A phenylalanine sits on a loop of the target, ringed by other hydrophobic side chains and within reach of several charged ones. It is the most distinctive feature of the site that this minibinder is modelled to cover on a DinB family protein from the Bacteroidota/Chlorobiota group. The structures and the effects of every change are computed from modelled interfaces; none of it is measured by experiment.

The target chain reads: MLETIKDALWQQFGASLQMIENAINLWPETLWDTDKKFFYTVYHTLILTDYYLTIPSPSEFVSTLPFTFMDKEDIPTGVLGDMVPDRIYTKSETIDYLQDITAKCHSAIHNLTDQLISERWIEEGGEMDYSVLEILIYNMRHVQHHAGQVNMLLRQTTNRSSGWVFRAEEE
The starting minibinder, 69 residues long, reads: GLTPDMAEFLRLLRISLRNKGYSQDDVRYVAAQAKAELETAEDGDEALEGWKSGSAVRRKVPAILAEKR

In silico complex, binder last:
């Protein structure tokens, strides 16, 4: 039972991350820092994916690519929520971070045990209270949501698509 | 109570403060004070908008920590 669950989680979570990576690779380099909506969507996704992949729930989460809050008049168009990246991180920096997150995802799933999978992931000072299994599924759902958004931006901007990824390790 | 938007803000506030090197205890204290303000405000949406800016965070966080000490 556990090994079937771990395989399903990895194959589908990894596939969703790969869909984002493929979209980044197809996004025109010249648009990265001029049409920033794509970058802001990817950035938002990576920070929160990393946060939700921190198991047990973190009391001391430090993001690899930091952000700050800006006054309303200074918030760039296209920023998701109040998470304004400290600068426009390069495409290479963003891919490197995504690859680190993918490795973290694989390791987190690999290290699951019967005991760990049912433990609580309780966000300190917040409202999230999930089993470890549910926070992994929640995180994957959030990643795939934004994978849809970035692939729509890619299609609308370039008339291209990264293609559907069926499983993380079937390519 | 705490709305989803307030919860998201508090999450991002905690991460931002840790990124800036505040101690775990200071982050916990600031987040608890911000949560209390948001939950007890007569107009929760207005209270949240009053917190969601760089100038508000830069002003309120040091003031809250000064009260802690």
């Amino acid at each position: 039972m556990l090994e079937t669950i771990k395989d399903a989680l990895w194959q589908q979570f990894g596939a969703s991350l790969q869909m984002i990576e493929n979209a980044i690779n197809l996004w025109p380099e010249t648009l990265w820092d001029t049409d920033k909506k794509f970058f802001y969507t990817v950035y938002h996704t990576l920070i929160l994916t990393d946060y939700y992949l921190t198991i047990p729930s973190p009391s001391e989460f430090v993001s690899t690519l930091p952000f700050t809050f800006m006054d309303k008049e200074d918030i760039p168009t296209g920023v998701l929520g109040d998470m304004v990246p400290d600068r426009i991180y390069t495409k290479s920096e963003t891919i490197d971070y995504l690859q680190d997150i993918t490795a973290k995802c694989h390791s987190a799933i690999h290290n699951l045990t019967d005991q760990l999978i049912s433990e609580r992931w309780i966000e300190e000072g917040g409202e999230m209270d999930y089993s470890v299994l549910e926070i992994l599924i929640y995180n994957m759902r959030h990643v795939q949501h934004h994978a849809g958004q970035v692939n729509m931006l890619l299609r609308q901007t370039t008339n291209r698509s990264s293609g559907w990824v069926f499983r993380a390790e079937e390519e | 109570g705490l709305t989803p938007d307030m919860a998201e803000f508090l999450r991002l506030l905690r991460i931002s403060l840790r990124n800036k090197g505040y101690s775990q205890d200071d982050v916990r204290y600031v987040a608890a004070q911000a949560k209390a303000e948001l939950e007890t405000a007569e107009d929760g949406d207005e209270a949240l908008e009053g917190w969601k800016s760089g100038s508000a965070v830069r002003r309120k966080v040091p003031a809250i920590l000064a009260e802690k000490r």

That phenylalanine is the target's F69. In the starting model, the binder's helix 1 lays F9, L12, L13 and S16 against it, and V57 from helix 4 joins them. Further along helix 1, I15 packs on the target's Y51, F61 and F67. Around this greasy center the contacts turn polar. The binder's R11, R14 and R28 face the target's acidic E123 and E124, while K52 and R58 pair with D82 and D71. Each mutant below is built on the best design so far, called the parent sequence, which at first is the starting design.

The first mutant carries two changes in helix 1, F9Q (F9→Q) and R11→W. Toward the target, it is predicted to be by far the weaker binder, so the parent sequence stands. In the parent, F9 packs on F69, while R11 packs on Y51 and forms a salt bridge with E123. The model finds no placement of the mutant that can be trusted, so its new contacts can't be read. A likely reason is that glutamine is too polar for F69 and tryptophan has no charge to offer E123, though the pair can't be separated.

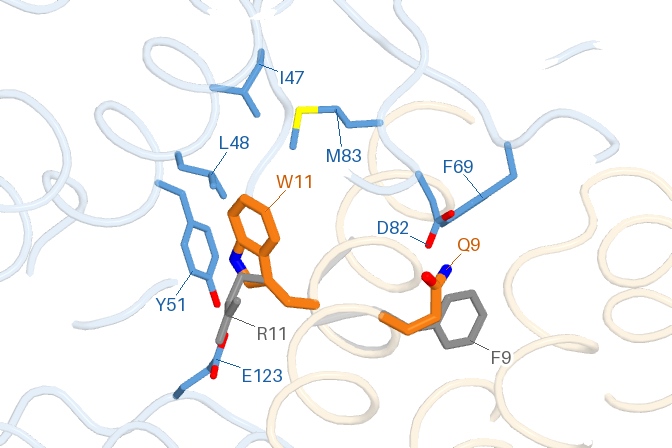
F9→Q and R11→W laid onto the earlier design's pose, with the old side chains in gray, the new ones in orange and target residues including Y51, F69 and E123 in blue. The close-ups each come from a single predicted structure, whose polar contacts are dashed; only those that persist from model to model count as bonds in the text.

So here's the deal with the R28→K mutant, a single change in helix 2: it is predicted to bind the target better, and K28 is carried forward. R28 packs on E124 and forms a salt bridge with it. K28 keeps only the packing, but the binder's R14 now packs on E124 and takes up a salt bridge with it, and R11 also packs on E123. Perhaps the positive charges share the acidic patch more effectively this way, since lysine keeps the charge of arginine.

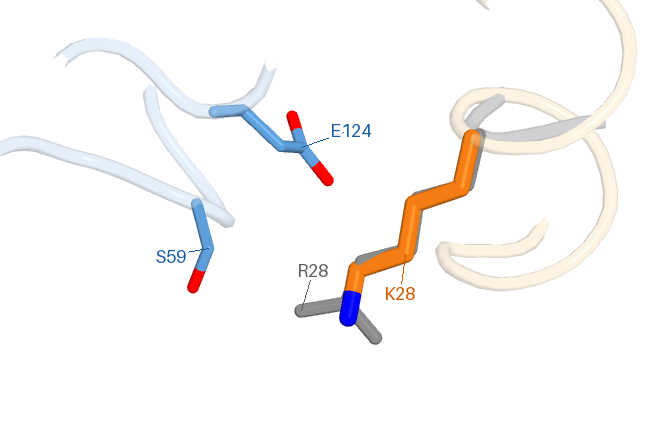
R28→K beside the target's S59 and E124.

If A7→Y in helix 1 and S55→I in helix 4 are made together, binding to the target is likely to be far poorer, and neither is kept. A7 packs on E127; Y7 still does, and adds G126. S55 holds D71 through both its backbone and its side chain, whereas I55 keeps the backbone hydrogen bond and merely packs on D71. R14 also switches its salt bridge from E124 to E123. The lost side-chain hydrogen bond may contribute, but the contacts don't account for so large a drop.

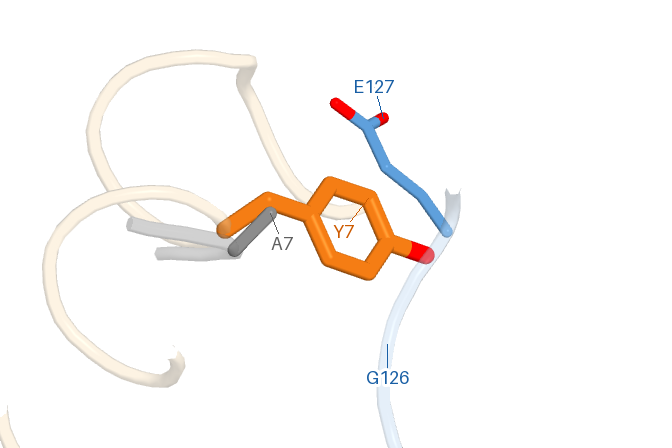
A7→Y beside the target's G126 and E127.

The I15→V mutant is built from the parent sequence with one change in the middle of helix 1. Toward the target, it is expected to be much the weaker binder, and I15 stays. That isoleucine packs on Y51, F61 and F67. Valine is just as greasy but smaller, so it probably fills the pocket less well. The mutant gives no dependable pose in which to check this.

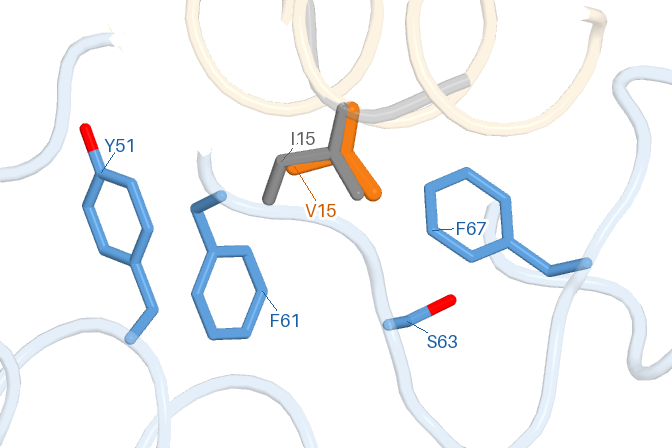
I15→V laid onto the earlier design's pose, near the target's Y51, F61, S63 and F67.

So here's the deal with the mutant that pairs I15→F with G54→F, the second change lying at the start of helix 4: it is predicted to bind the target far worse, and the parent sequence is unchanged. F15 keeps all the contacts of I15 and adds I47. G54 makes a backbone-to-backbone hydrogen bond with M70 and a backbone hydrogen bond to D71; F54 gives up both, bonds instead to the backbone of F69, and packs on F69 and M70. The bulk of phenylalanine may be costly at one or both positions, but the contacts don't say which.

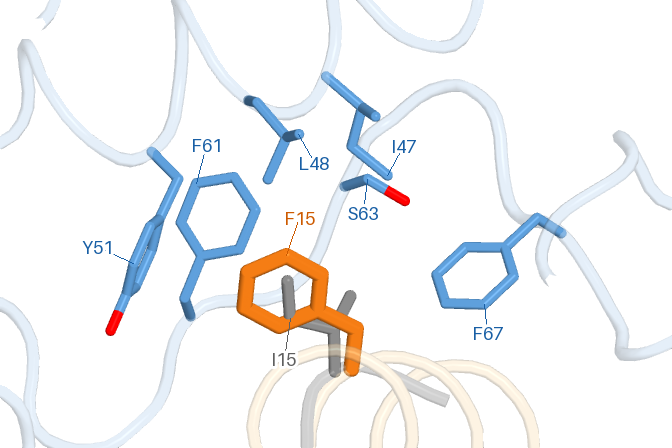
I15→F among the target's I47, Y51, F61 and F67.

If A7→Q and its helix 1 neighbor E8→R are both made, binding to the target is likely to be far poorer, and both are dropped. Q7 packs on E127 just as A7 does. E8 has no steady contact in the parent, and R8 only grazes G81. Meanwhile R14 loses its salt bridges with E124 and E127, gaining one with E123, and R18 loses its hydrogen bond to the backbone of S59. That reshuffling may hurt, though it hardly explains the size of the effect.

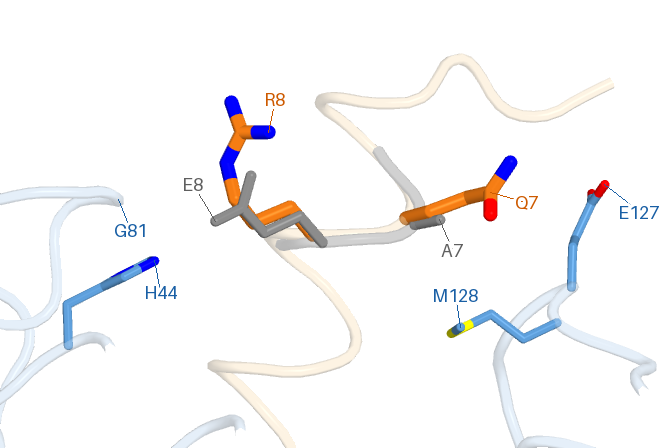
A7→Q and E8→R near the target's H44, G81, E127 and M128.

The next mutant is built from the parent sequence with L2→P, in the loop before helix 1, and L13→V, within that helix. Toward the target, it is predicted to be far the weaker binder, so both leucines remain. L2 packs on E127 and L13 on F69. Valine offers F69 a smaller greasy surface, which may matter, but proline came along with it and the modelled pose is too uncertain to divide the blame.

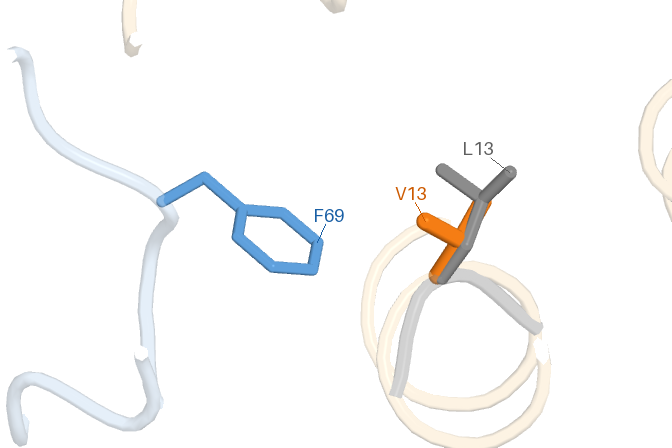
L13→V laid onto the earlier design's pose, facing the target's F69.

So here's the deal with the mutant combining E49→F in helix 3 and G54→P in helix 4: it is predicted to bind the target worse, and the parent sequence holds. E49 forms a salt bridge with K72, while F49 can only pack on it. P54 packs on F69, M70 and D71 but loses the backbone hydrogen bonds of G54, and S55 loses both of its hydrogen bonds to D71. The lost charge pair and hydrogen bonds plausibly outweigh the added packing.

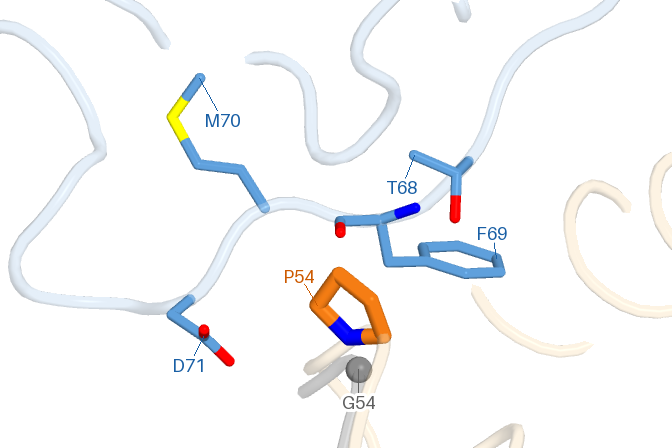
G54→P beside the target's T68, F69, M70 and D71.

If R11→L is made, alone in helix 1, binding to the target is likely to be far poorer, and R11 is retained. In the parent, R11 packs on Y51, E123 and M128 and forms a salt bridge with E123. Leucine could still offer bulk to Y51 and M128, but it has no charge for E123, which is the probable cost. The mutant's own pose is too unsettled to show more.

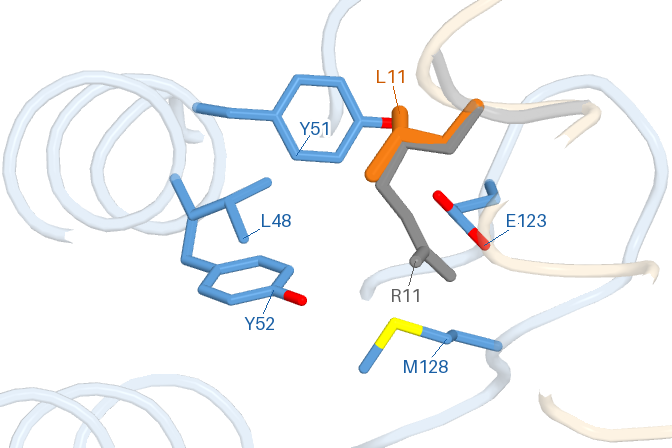
R11→L laid onto the earlier design's pose, near the target's Y51, E123 and M128.

The A7→L, F9→L mutant is built from the parent sequence with two changes near the start of helix 1. Toward the target, it is predicted to be a far weaker binder, and neither leucine is adopted. A7 packs on E127 and F9 on F69. Leucine is greasy like phenylalanine but lacks its aromatic ring, which F69 may favor. Equally, the larger side chain at position 7 may be at fault, and no reliable pose emerges to decide.

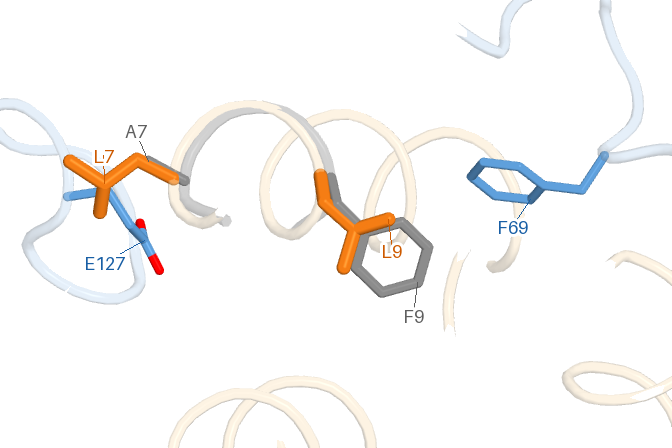
A7→L and F9→L laid onto the earlier design's pose, near the target's F69 and E127.

So here's the deal with the mutant that joins L12→T to S16→P, one helical turn apart in helix 1: it is predicted to bind the target far worse, and the parent sequence is kept. L12 packs on F67, F69 and M83, and S16 on F67 and F69. Threonine is smaller and more polar than leucine, and proline tends to disrupt helices, so either could be responsible. The contacts that replace them can't be modelled with confidence.

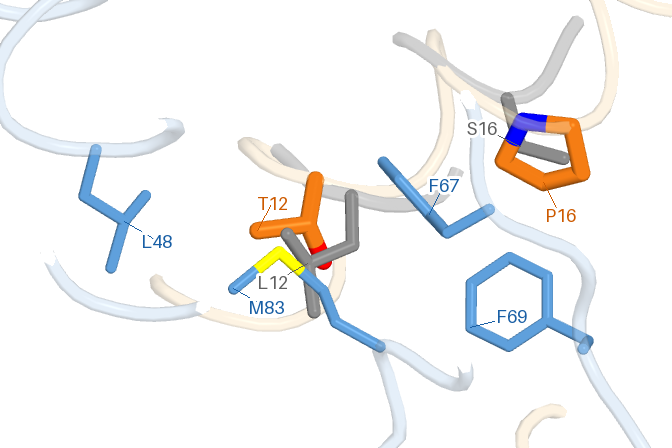
L12→T and S16→P laid onto the earlier design's pose, near the target's L48, F67, F69 and M83.

If L12→Y in helix 1 and V57→I in helix 4 are made together, binding to the target is likely to be better, and both pass into the parent sequence. Y12 keeps the packing of L12 on F67, F69 and M83, adds I47 and L48, and forms a hydrogen bond to H44. I57 packs on F69, as V57 does. Elsewhere, K35 gains a salt bridge with E127, while L13 loses its firm packing on F69 and N19 its hydrogen bond to the side chain of S63. Tyrosine's larger, partly polar side chain probably suits this spot, but the benefit belongs to the pair.

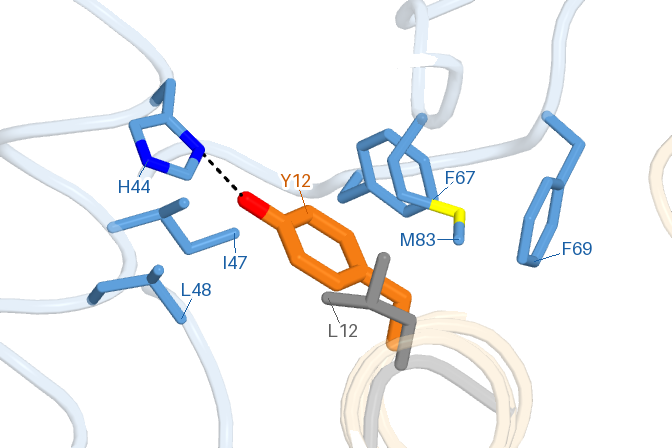
L12→Y among the target's H44, I47, L48, F67, F69 and M83.

The I57→D mutant is built from the parent sequence with a single change in helix 4. Toward the target, it is predicted to be far the weaker binder, and I57 stays. I57 packs on F69; D57 has no lasting contact with the target, and nearby G54 loses its backbone hydrogen bond with M70. A charged side chain is a poor partner for an aromatic ring, which likely explains much of the loss.

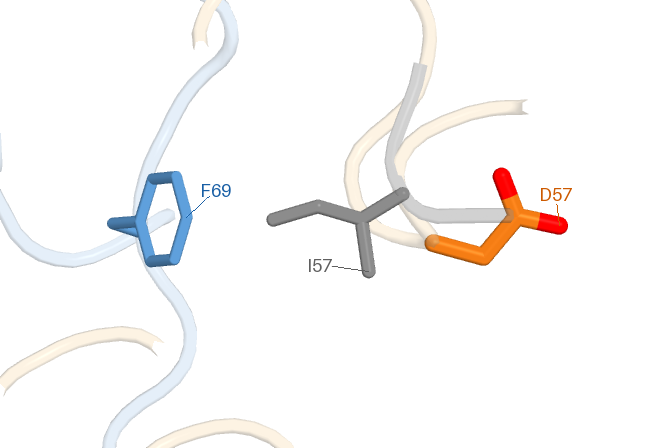
I57→D beside the target's F69.

So here's the deal with the mutant carrying L13→V and R14→K, adjacent in helix 1: it is predicted to bind the target far worse, and both changes are left behind. By now L13 only skims F69, whereas R14 packs on E124 and forms salt bridges with E124 and E127. Lysine keeps the positive charge, so charge alone doesn't explain the result, and without a firm pose the two changes can't be told apart.

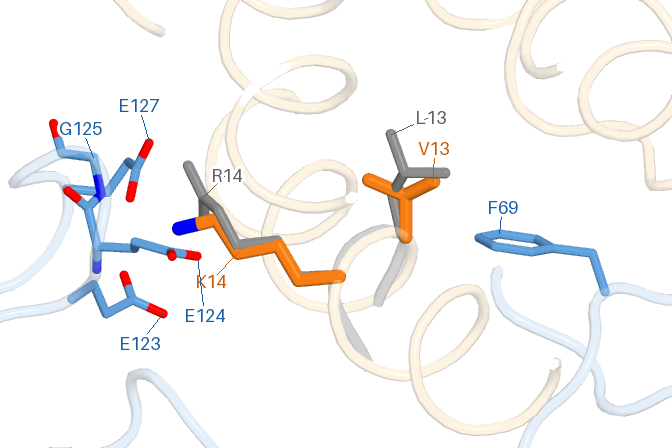
L13→V and R14→K laid onto the earlier design's pose, near the target's F69, E123, E124, G125 and E127.

If K28→N in helix 2 and S53→Y in the loop before helix 4 are made together, binding to the target is likely to be poorer, and the parent sequence carries on. N28 still packs on E124, but without a positive charge. Y53 packs on D71 and I75 as well as K72, which S53 already touches. R18 loses its packing on E60 and its salt bridge with E124. Less positive charge around E124 is a plausible cause, despite the extra contacts from tyrosine.

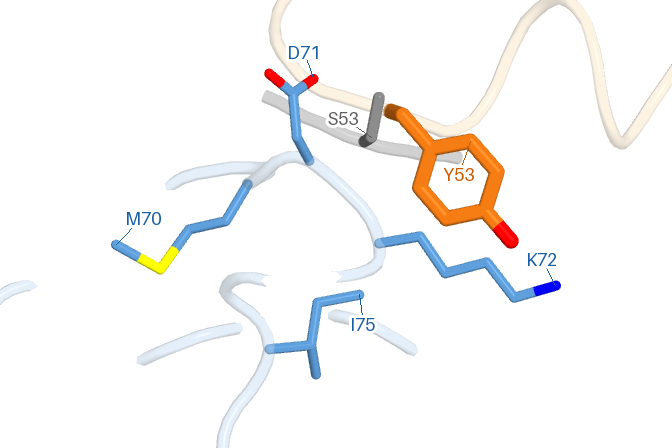
S53→Y near the target's M70, D71, K72 and I75.

The K28→R mutant is built from the parent sequence and puts arginine back in helix 2. Toward the target, it is predicted to be neither stronger nor weaker, so K28 is kept. K28 packs on E124, and R28 forms a salt bridge with it, but K35 loses its own with E127. One salt bridge gained for one lost fits an even result, and both side chains are positive.

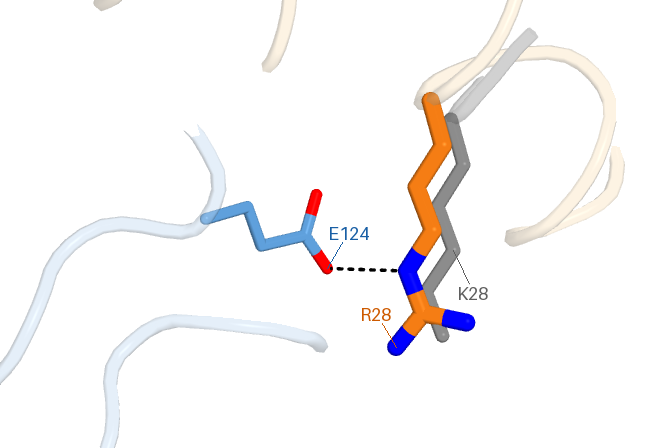
K28→R beside the target's E124.

So here's the deal with the mutant pairing F9→I with N19→F, both in helix 1: it is predicted to bind the target far worse, and neither change is taken up. F9 packs on F69 and M83. N19 packs on S63 and P66, and its side chain hydrogen bonds to the backbone of S63. Isoleucine lacks an aromatic ring and phenylalanine can't replace that hydrogen bond, so either may contribute. The model offers no credible pose to separate them.

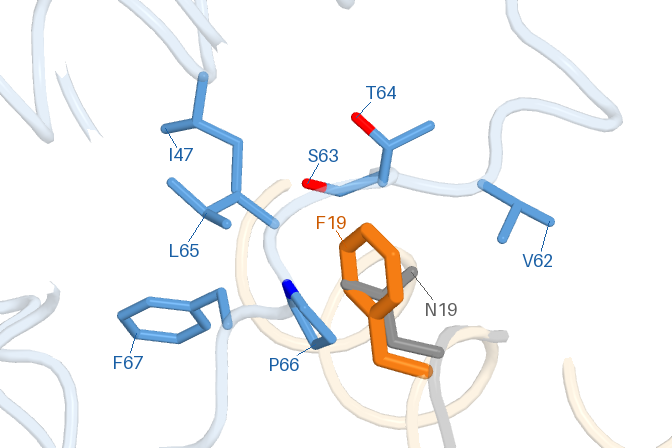
N19→F laid onto the earlier design's pose, near the target's V62, S63, P66 and F67.

The overall best design is therefore the starting sequence with R28→K, L12→Y and V57→I, and it is predicted to bind far better than the start: GLTPDMAEFLRYLRISLRNKGYSQDDVKYVAAQAKAELETAEDGDEALEGWKSGSAIRRKVPAILAEKR

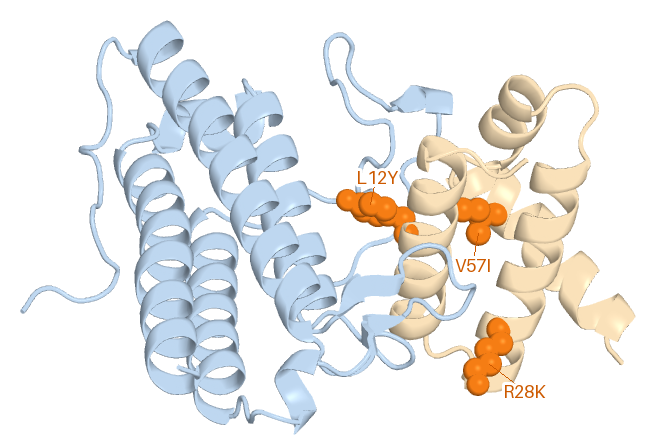
The whole final complex, with the target in pale blue, the binder in pale orange and the side chains that differ from the start as orange spheres.

What this target seems to want, on these predictions, is a greasy, well-filled center with charge around it. Facing F69, the predictions favor phenylalanine at position 9, where Q, L and I all fare far worse, though always alongside another change. They favor tyrosine at position 12, which reaches H44 as well as the hydrophobic residues, and isoleucine at position 57, but those two arrive together. Aspartate at 57 fails on its own. At position 15, isoleucine looks well sized for Y51 and F61: valine alone is far worse, and phenylalanine is no help in the one pair that includes it.

Toward E123, E124 and E127, the binder needs positive charge. Arginine at position 11 is the clearest case, since leucine alone is far worse there. Arginine also looks worth keeping at 14, though lysine was tried only beside L13→V. Position 28 accepts lysine or arginine. On the other side, E49 answers K72, while K52 and R58 answer D82 and D71.

The predictions also favor leaving A7 small, G54 as glycine and N19 able to hydrogen bond with S63, although every change at these positions came with a partner. What to avoid is a charge against F69, the loss of positive charge facing the acidic patch, and the assumption that more contact means tighter binding: several mutants gain packing and are still predicted to bind worse.